# Changing a nanobody against biphenyl 2,3-dioxygenase

Target, biphenyl 2,3-dioxygenase from Chloroflexota: MSNERVASASDIPVGEVRVVECGGRSLAVSNVDGELYAIDNRCTHDDGPLGEGKLRNGRVICPRHGAAFDAKTGRVLSLPAVRNVQAFRVTVDGDDVFIDCEAAS

Starting nanobody, numbered sequentially along the chain: QVQLQESGGGLVQAGGSLRLSCAASGTTLRIIYMGWYRQAPGKEREFVAAIFDDGDTNYADSVKGRFTISRDNAKNTVYLQMNSLKPEDTAVYYCAVLADGPGRPYGIAYWGQGTQVTVSS

The two are predicted to dock like this:
Amino acid sequence: MSNERVASASDIPVGEVRVVECGGRSLAVSNVDGELYAIDNRCTHDDGPLGEGKLRNGRVICPRHGAAFDAKTGRVLSLPAVRNVQAFRVTVDGDDVFIDCEAAS
Amino acid sequence: QVQLQESGGGLVQAGGSLRLSCAASGTTLRIIYMGWYRQAPGKEREFVAAIFDDGDTNYADSVKGRFTISRDNAKNTVYLQMNSLKPEDTAVYYCAVLADGPGRPYGIAYWGQGTQVTVSS
């Protein structure tokens, strides 16, 4: 497993989602009630950038056509998407956010 | 296989109301999303409203304040109460559901056959 420091935790406020880069991947990192979770940034409907969307009630909502995904698990929660996105393990040490970017689906 | 039974469409005068319903049956999978889309002649199908299995809702801006979506999870049935109807609401309305289950890599989408809503001046 390969953990990469990808962000400062303070840059990802509660209730928000941000794009981070990790091992050449673009990921969407969400702060759900003080805990950070990471999923692939690419919406399975249209490759839309999930981390530029919204976090609402634990769902990351794609900014293009509104497909929703579980912020913690990457499971698809709404049309028009039908496929899950991959989730990644997040570790926080102080203000440092680390992600295992080689975790596969 | 899932069957979607839509009802409630028809002809109504502007300012009137209709209530659409859609019952989903024939699946052992969990229905995690139920919603309505519509398509007017010569236009693309557009989102109207949706409700998640936890009761959270989402509406298109053009229907907010006039339409209300609700669901009865025991019956796997979604309802769309349409008030203050306008001629521009005229369309075929389609019920759509997303079903899923543990360990599956994707959800399964089901679409109804559509019900006509016509709003006359």

All structures and binding effects here are computed predictions, untested by experiment.

## 1. Positions 56, 97 and 107

The first mutant changed the binder's D to T at position 56, V to I at 97 and G to K at 107. D56 had formed salt bridges with target R56 and R59 and a hydrogen bond with target N57. V97 had grazed target L79, and G107 had hydrogen-bonded to target V82, backbone to backbone.

The mutant ranked far lower than the starting design and had no reliable modeled pose. Lost charge pairing or added bulk could have been responsible.

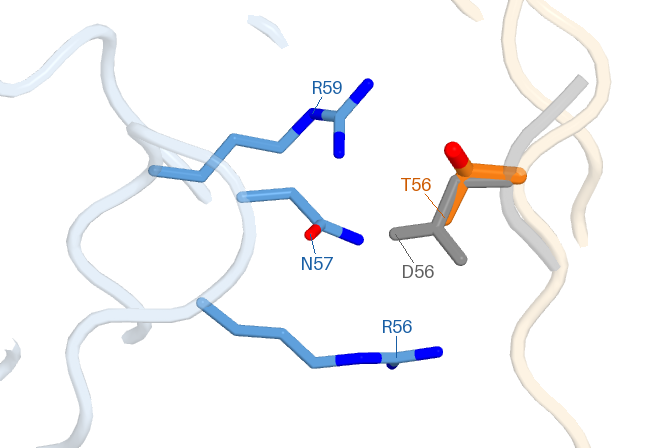
D to T at position 56, overlaid on the earlier pose, with the old side chain gray, the new one orange and target R56, N57 and R59 blue. Dashes in these pictures mark polar contacts in a single prediction; only those that persist from model to model count as bonds in the text.

## 2. Position 107

With the start still the working design, G to L at position 107 put a side chain on the residue bonded to target V82. This was expected to hurt greatly. No convincing complex emerged, suggesting that the close backbone approach needed glycine's small size or flexibility.

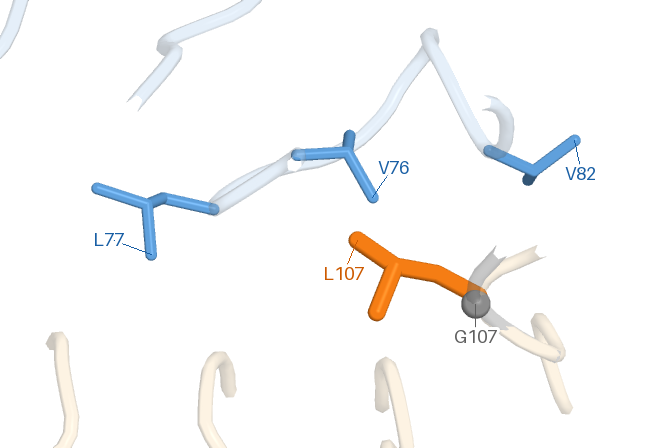
G to L at position 107, overlaid on the earlier pose, with target V76, L77 and V82.

## 3. Positions 57, 98 and 106

This mutant combined T to W at position 57, L to W at 98 and Y to F at 106. T57 had made a backbone hydrogen bond to target R56, L98 had nestled against target V76 through L79, and Y106 had rested on target R83.

It ranked far lower, and its placement was uncertain. Tryptophan may have overfilled the space at 98, though that change was not isolated.

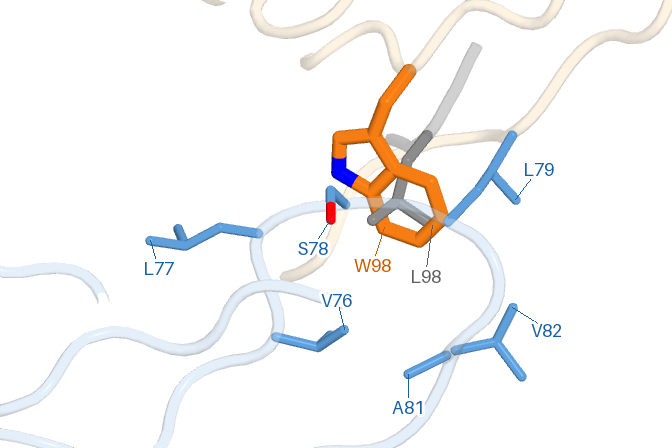
L to W at position 98, with target V76, L77, S78, L79, A81 and V82.

## 4. Position 109

A to I at position 109 enlarged a residue that had only brushed target L79 and V82. The change was expected to hurt badly. There was no dependable pose to inspect, but branched isoleucine may have been too bulky.

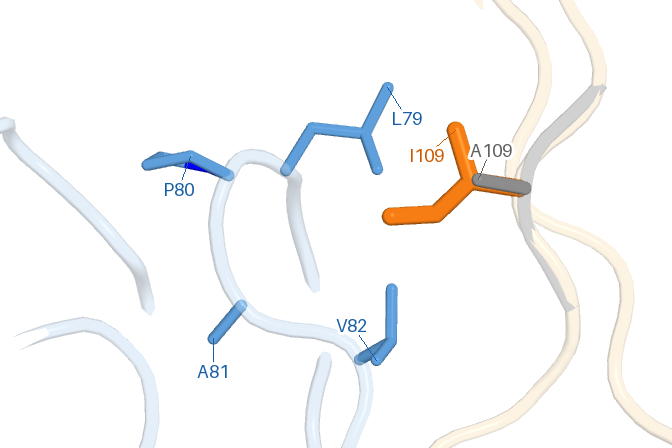
A to I at position 109, overlaid on the earlier pose, with target L79 through V82.

## 5. Positions 100, 101 and 107

In the binder's CDR3 loop, D to A at position 100 accompanied G to W at 101 and G to Y at 107. D100 had held target R75 by a salt bridge and G101 by a backbone hydrogen bond, while G107 had bonded to target V82.

The combination ranked far lower, without a credible pose. Aromatic rings replacing glycines may have distorted the loop.

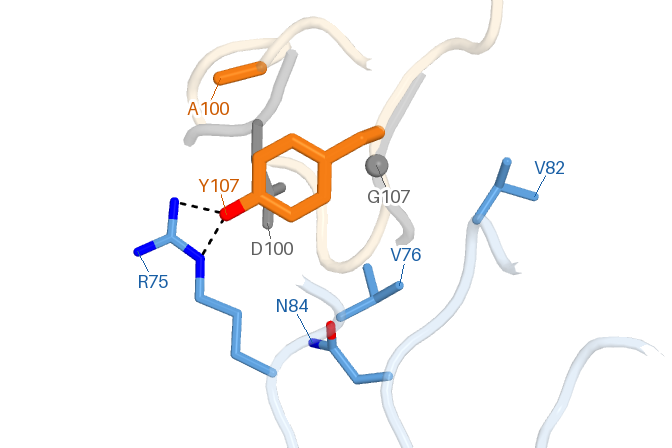
G to Y at position 107 and D to A at 100, with target R75, V76, V82 and N84.

## 6. Position 107

G to F at position 107 placed a ring at the backbone contact with target V82. The mutant ranked far lower and could not be placed reliably. Like leucine, phenylalanine probably obstructed the approach of the two backbones.

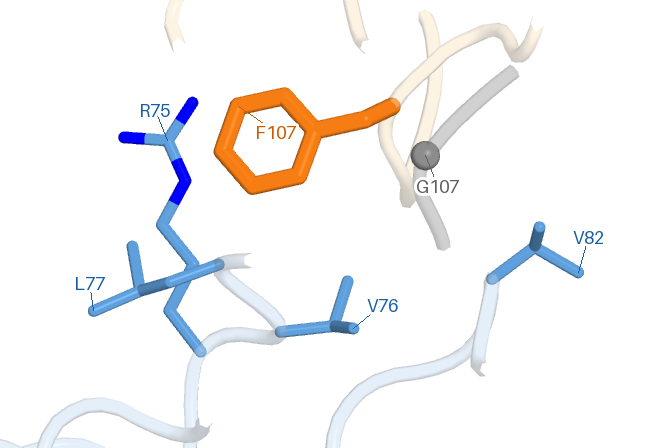
G to F at position 107, with target R75, V76, L77 and V82.

## 7. Position 100

D to Y at position 100 removed the acid paired with target R75. The ranking was essentially unchanged, and the working design kept D100. Tyrosine lay against target R75 and hydrogen-bonded to target N84, plausibly offsetting the lost salt bridge.

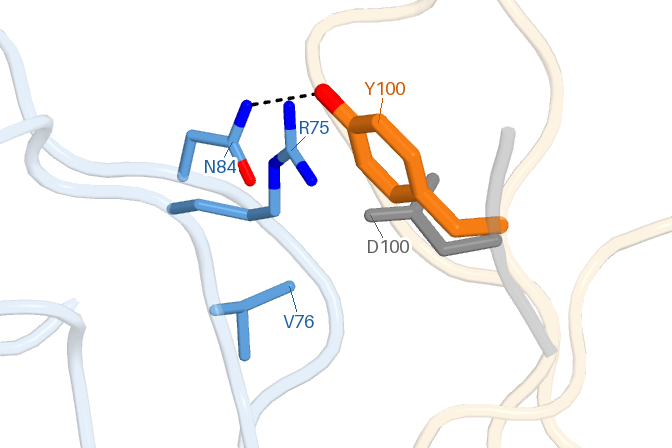
D to Y at position 100, with target R75, V76 and N84.

## 8. Position 58

N to D at position 58 gave a negative charge to a residue in faint contact with target R56. This was expected to hurt severely. No trustworthy pose resulted, and the contacts did not explain why an acid near arginine fared so poorly.

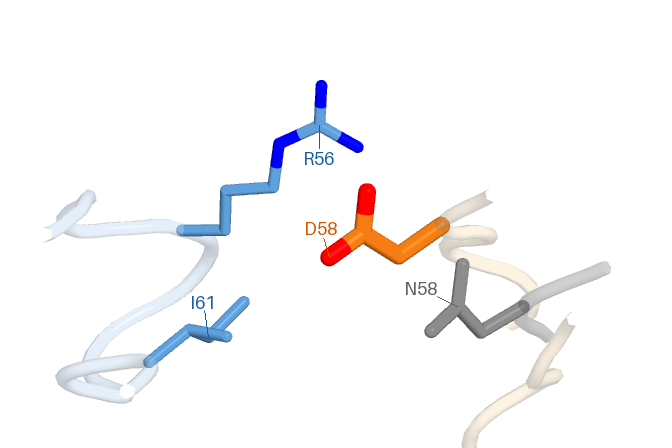
N to D at position 58, with target R56 and I61.

## 9. Position 33

Y to L at position 33 replaced a CDR1 ring that had leaned on target S78 and L79. Ranking far lower, the mutant had no well-defined pose. Leucine may have been unable to replace tyrosine's reach and flat surface.

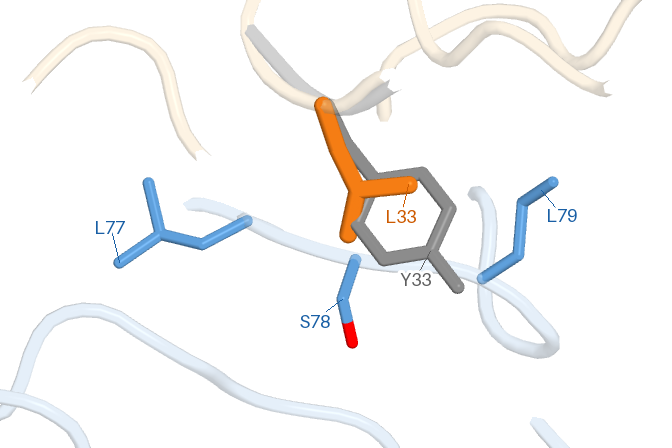
Y to L at position 33, overlaid on the earlier pose, with target L77, S78 and L79.

## 10. Position 109

A to P at position 109 altered the residue skimming target L79 and V82. This mutant ranked higher and became the working design. Proline settled against target V82. Its compact ring probably added nonpolar contact where isoleucine had not fitted, and its restricted backbone may have steadied CDR3.

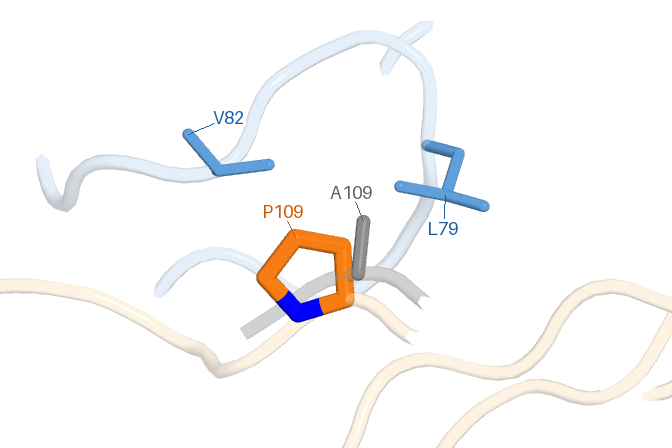
A to P at position 109, with target L79 and V82.

## 11. Positions 32, 98 and 109

Next came I to V at position 32, L to R at 98 and P to I at 109. On the target, I32 had touched L77, L98 had covered V76 through L79, and P109 had met V82.

Together they were expected to hurt greatly, and the pose became unreliable. A charge on this largely nonpolar patch was a plausible cause, as was isoleucine at 109, already unfavorable alone.

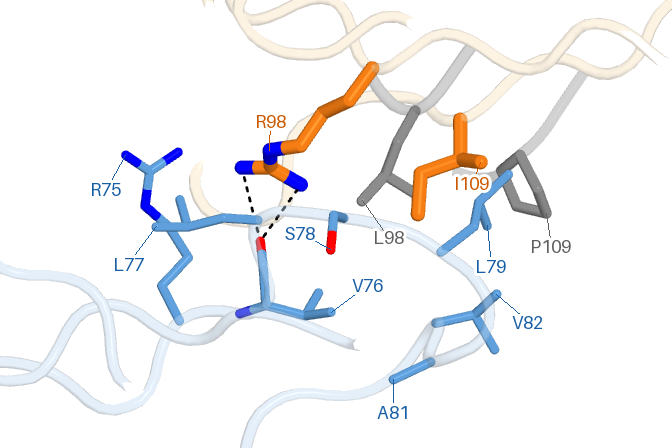
L to R at position 98 and P to I at 109, with target R75 through L79, A81 and V82.

## 12. Positions 30, 104 and 105

R to S at position 30 joined R to E at 104 and P to D at 105. In the working design, R30 had no consistent partner, while R104 and P105 made backbone hydrogen bonds with target N84.

The mutant ranked lower. E104 lay against target R75 and both acids retained backbone bonds to target N84, but L98 lost contact with target V76 and Y106 with target R83. The loop may have shifted, sacrificing packing elsewhere.

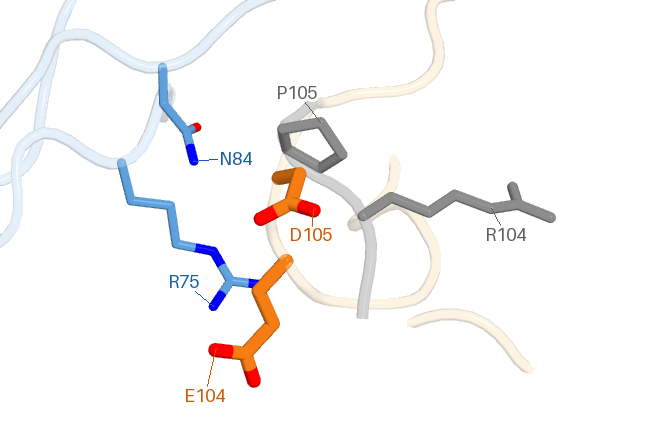
R to E at position 104 and P to D at 105, with target R75 and N84 and the old binder overlaid on the new pose.

## 13. Position 106

Y to S at position 106 removed the ring resting on target R83. The mutant ranked about level with the working design and was not kept. Serine still touched target R83, and P105 gained a backbone hydrogen bond to target N84, so the ring appeared dispensable.

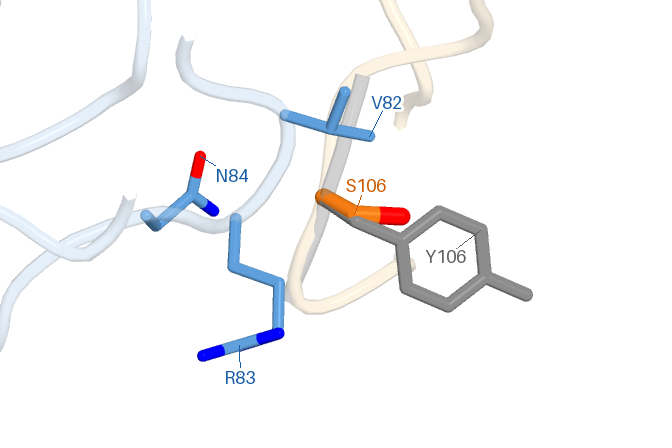
Y to S at position 106, with target V82, R83 and N84.

## 14. Positions 33, 54 and 105

This mutant carried Y to Q at position 33, D to Y at 54 and P to N at 105. Y33 had contacted target S78 and L79, D54 had formed a salt bridge with target R59, and P105 had bonded to the backbone of target N84.

It ranked far lower, leaving no credible pose. Lost ring packing, charge pairing or loop stiffness could each have contributed.

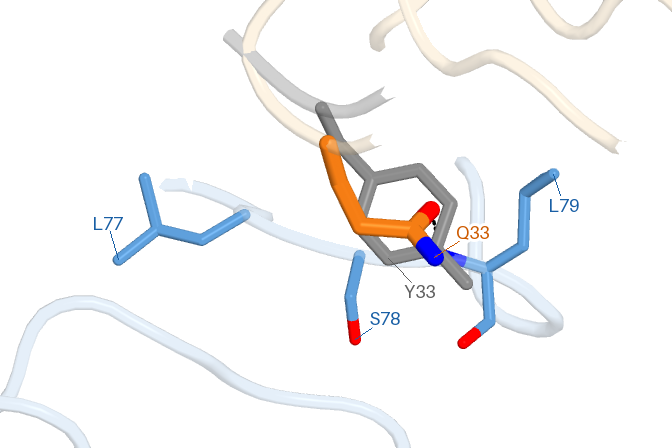
Y to Q at position 33, with target L77, S78 and L79.

## 15. Position 52

F to I at position 52 replaced a CDR2 ring spanning target R59, A68, L77 and S78. The change was expected to hurt. Isoleucine reached only target R59, and binder D56 lost its hydrogen bond to target N57. Bridging this surface seemed to require a broad ring.

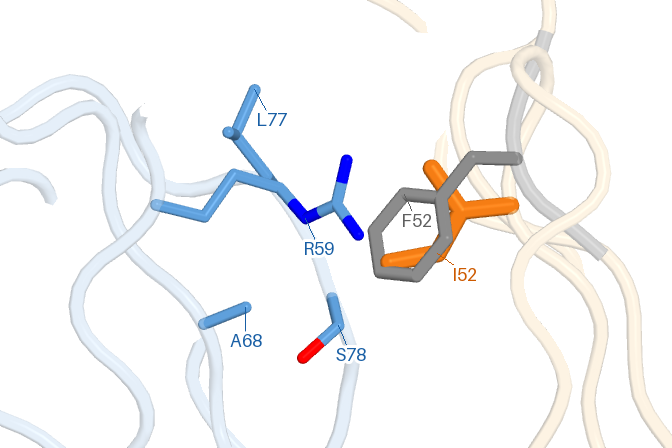
F to I at position 52, with target R59, A68, L77 and S78.

## 16. Positions 52, 57 and 58

F to Y at position 52 came with T to D at 57 and N to D at 58. In the working design, F52 spanned target R59, A68, L77 and S78, T57 just grazed target R56, and N58 had no lasting contact.

The mutant ranked higher, and all three changes entered the working design. Y52 preserved the ring's contacts, D57 made a backbone hydrogen bond to target R56, and D58 brushed that arginine. Extra negative charge may have suited this basic patch, but no single change could be credited. D58 alone had ranked far lower in the starting design, so its effect apparently depended on context.

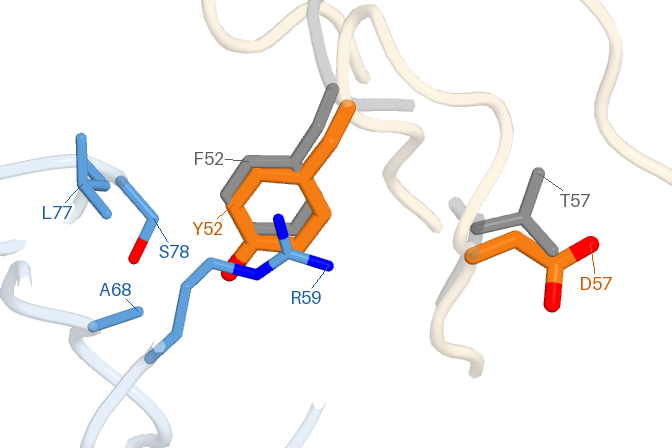
F to Y at position 52 and T to D at 57, with target R59, A68, L77 and S78.

## 17. Position 107

G to D at position 107 introduced an acid at the backbone link to target V82. The mutant ranked far lower. D107 formed a salt bridge with target R75 and touched target V76, but the backbone link disappeared, as did L98's contact with target V76. The new charge pair apparently could not replace the close fit that glycine allowed.

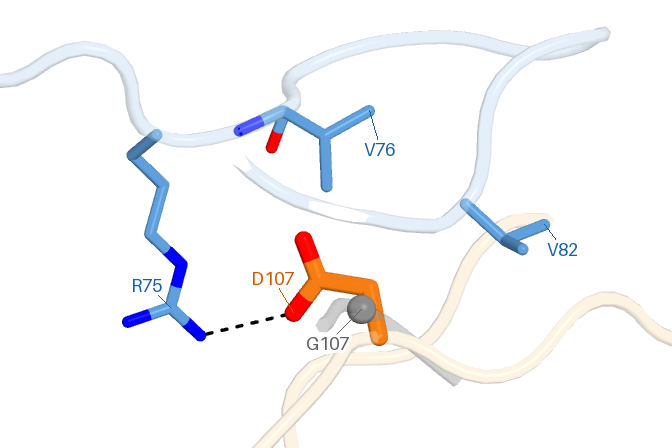
G to D at position 107, with target R75, V76 and V82.

## The resulting design

Mutant 16 was the best overall: QVQLQESGGGLVQAGGSLRLSCAASGTTLRIIYMGWYRQAPGKEREFVAAIYDDGDDDYADSVKGRFTISRDNAKNTVYLQMNSLKPEDTAVYYCAVLADGPGRPYGIPYWGQGTQVTVSS

Carrying Y52, D57, D58 and P109, it ranked far higher than the start, with moderate confidence in its predicted interface.

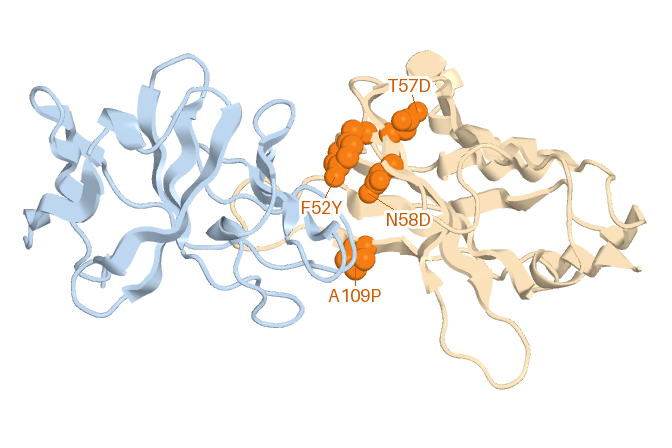
The final complex, with the target pale blue, the binder pale orange and side chains differing from the start as orange spheres.

## What the predictions favored

Across target V76 through L79, the predictions favored nonpolar and aromatic packing from binder I32, Y33, L98 and a ring at 52. Target R56 and R59 were matched by an acidic CDR2, with D54 and D56 supplying salt bridges. Along target V82 through N84, the preferred binder kept glycine at 107, compact proline at 109 and backbone bonds through R104 and P105. Positions 100 and 106 were more tolerant, accepting tyrosine and serine respectively.

The predictions disfavored every replacement tried for G107, aliphatic substitutes for the rings at 33 and 52, isoleucine at 109 and aspartate at 58 on its own. Large or charged residues at 98 also looked risky, though they were tried only alongside other changes.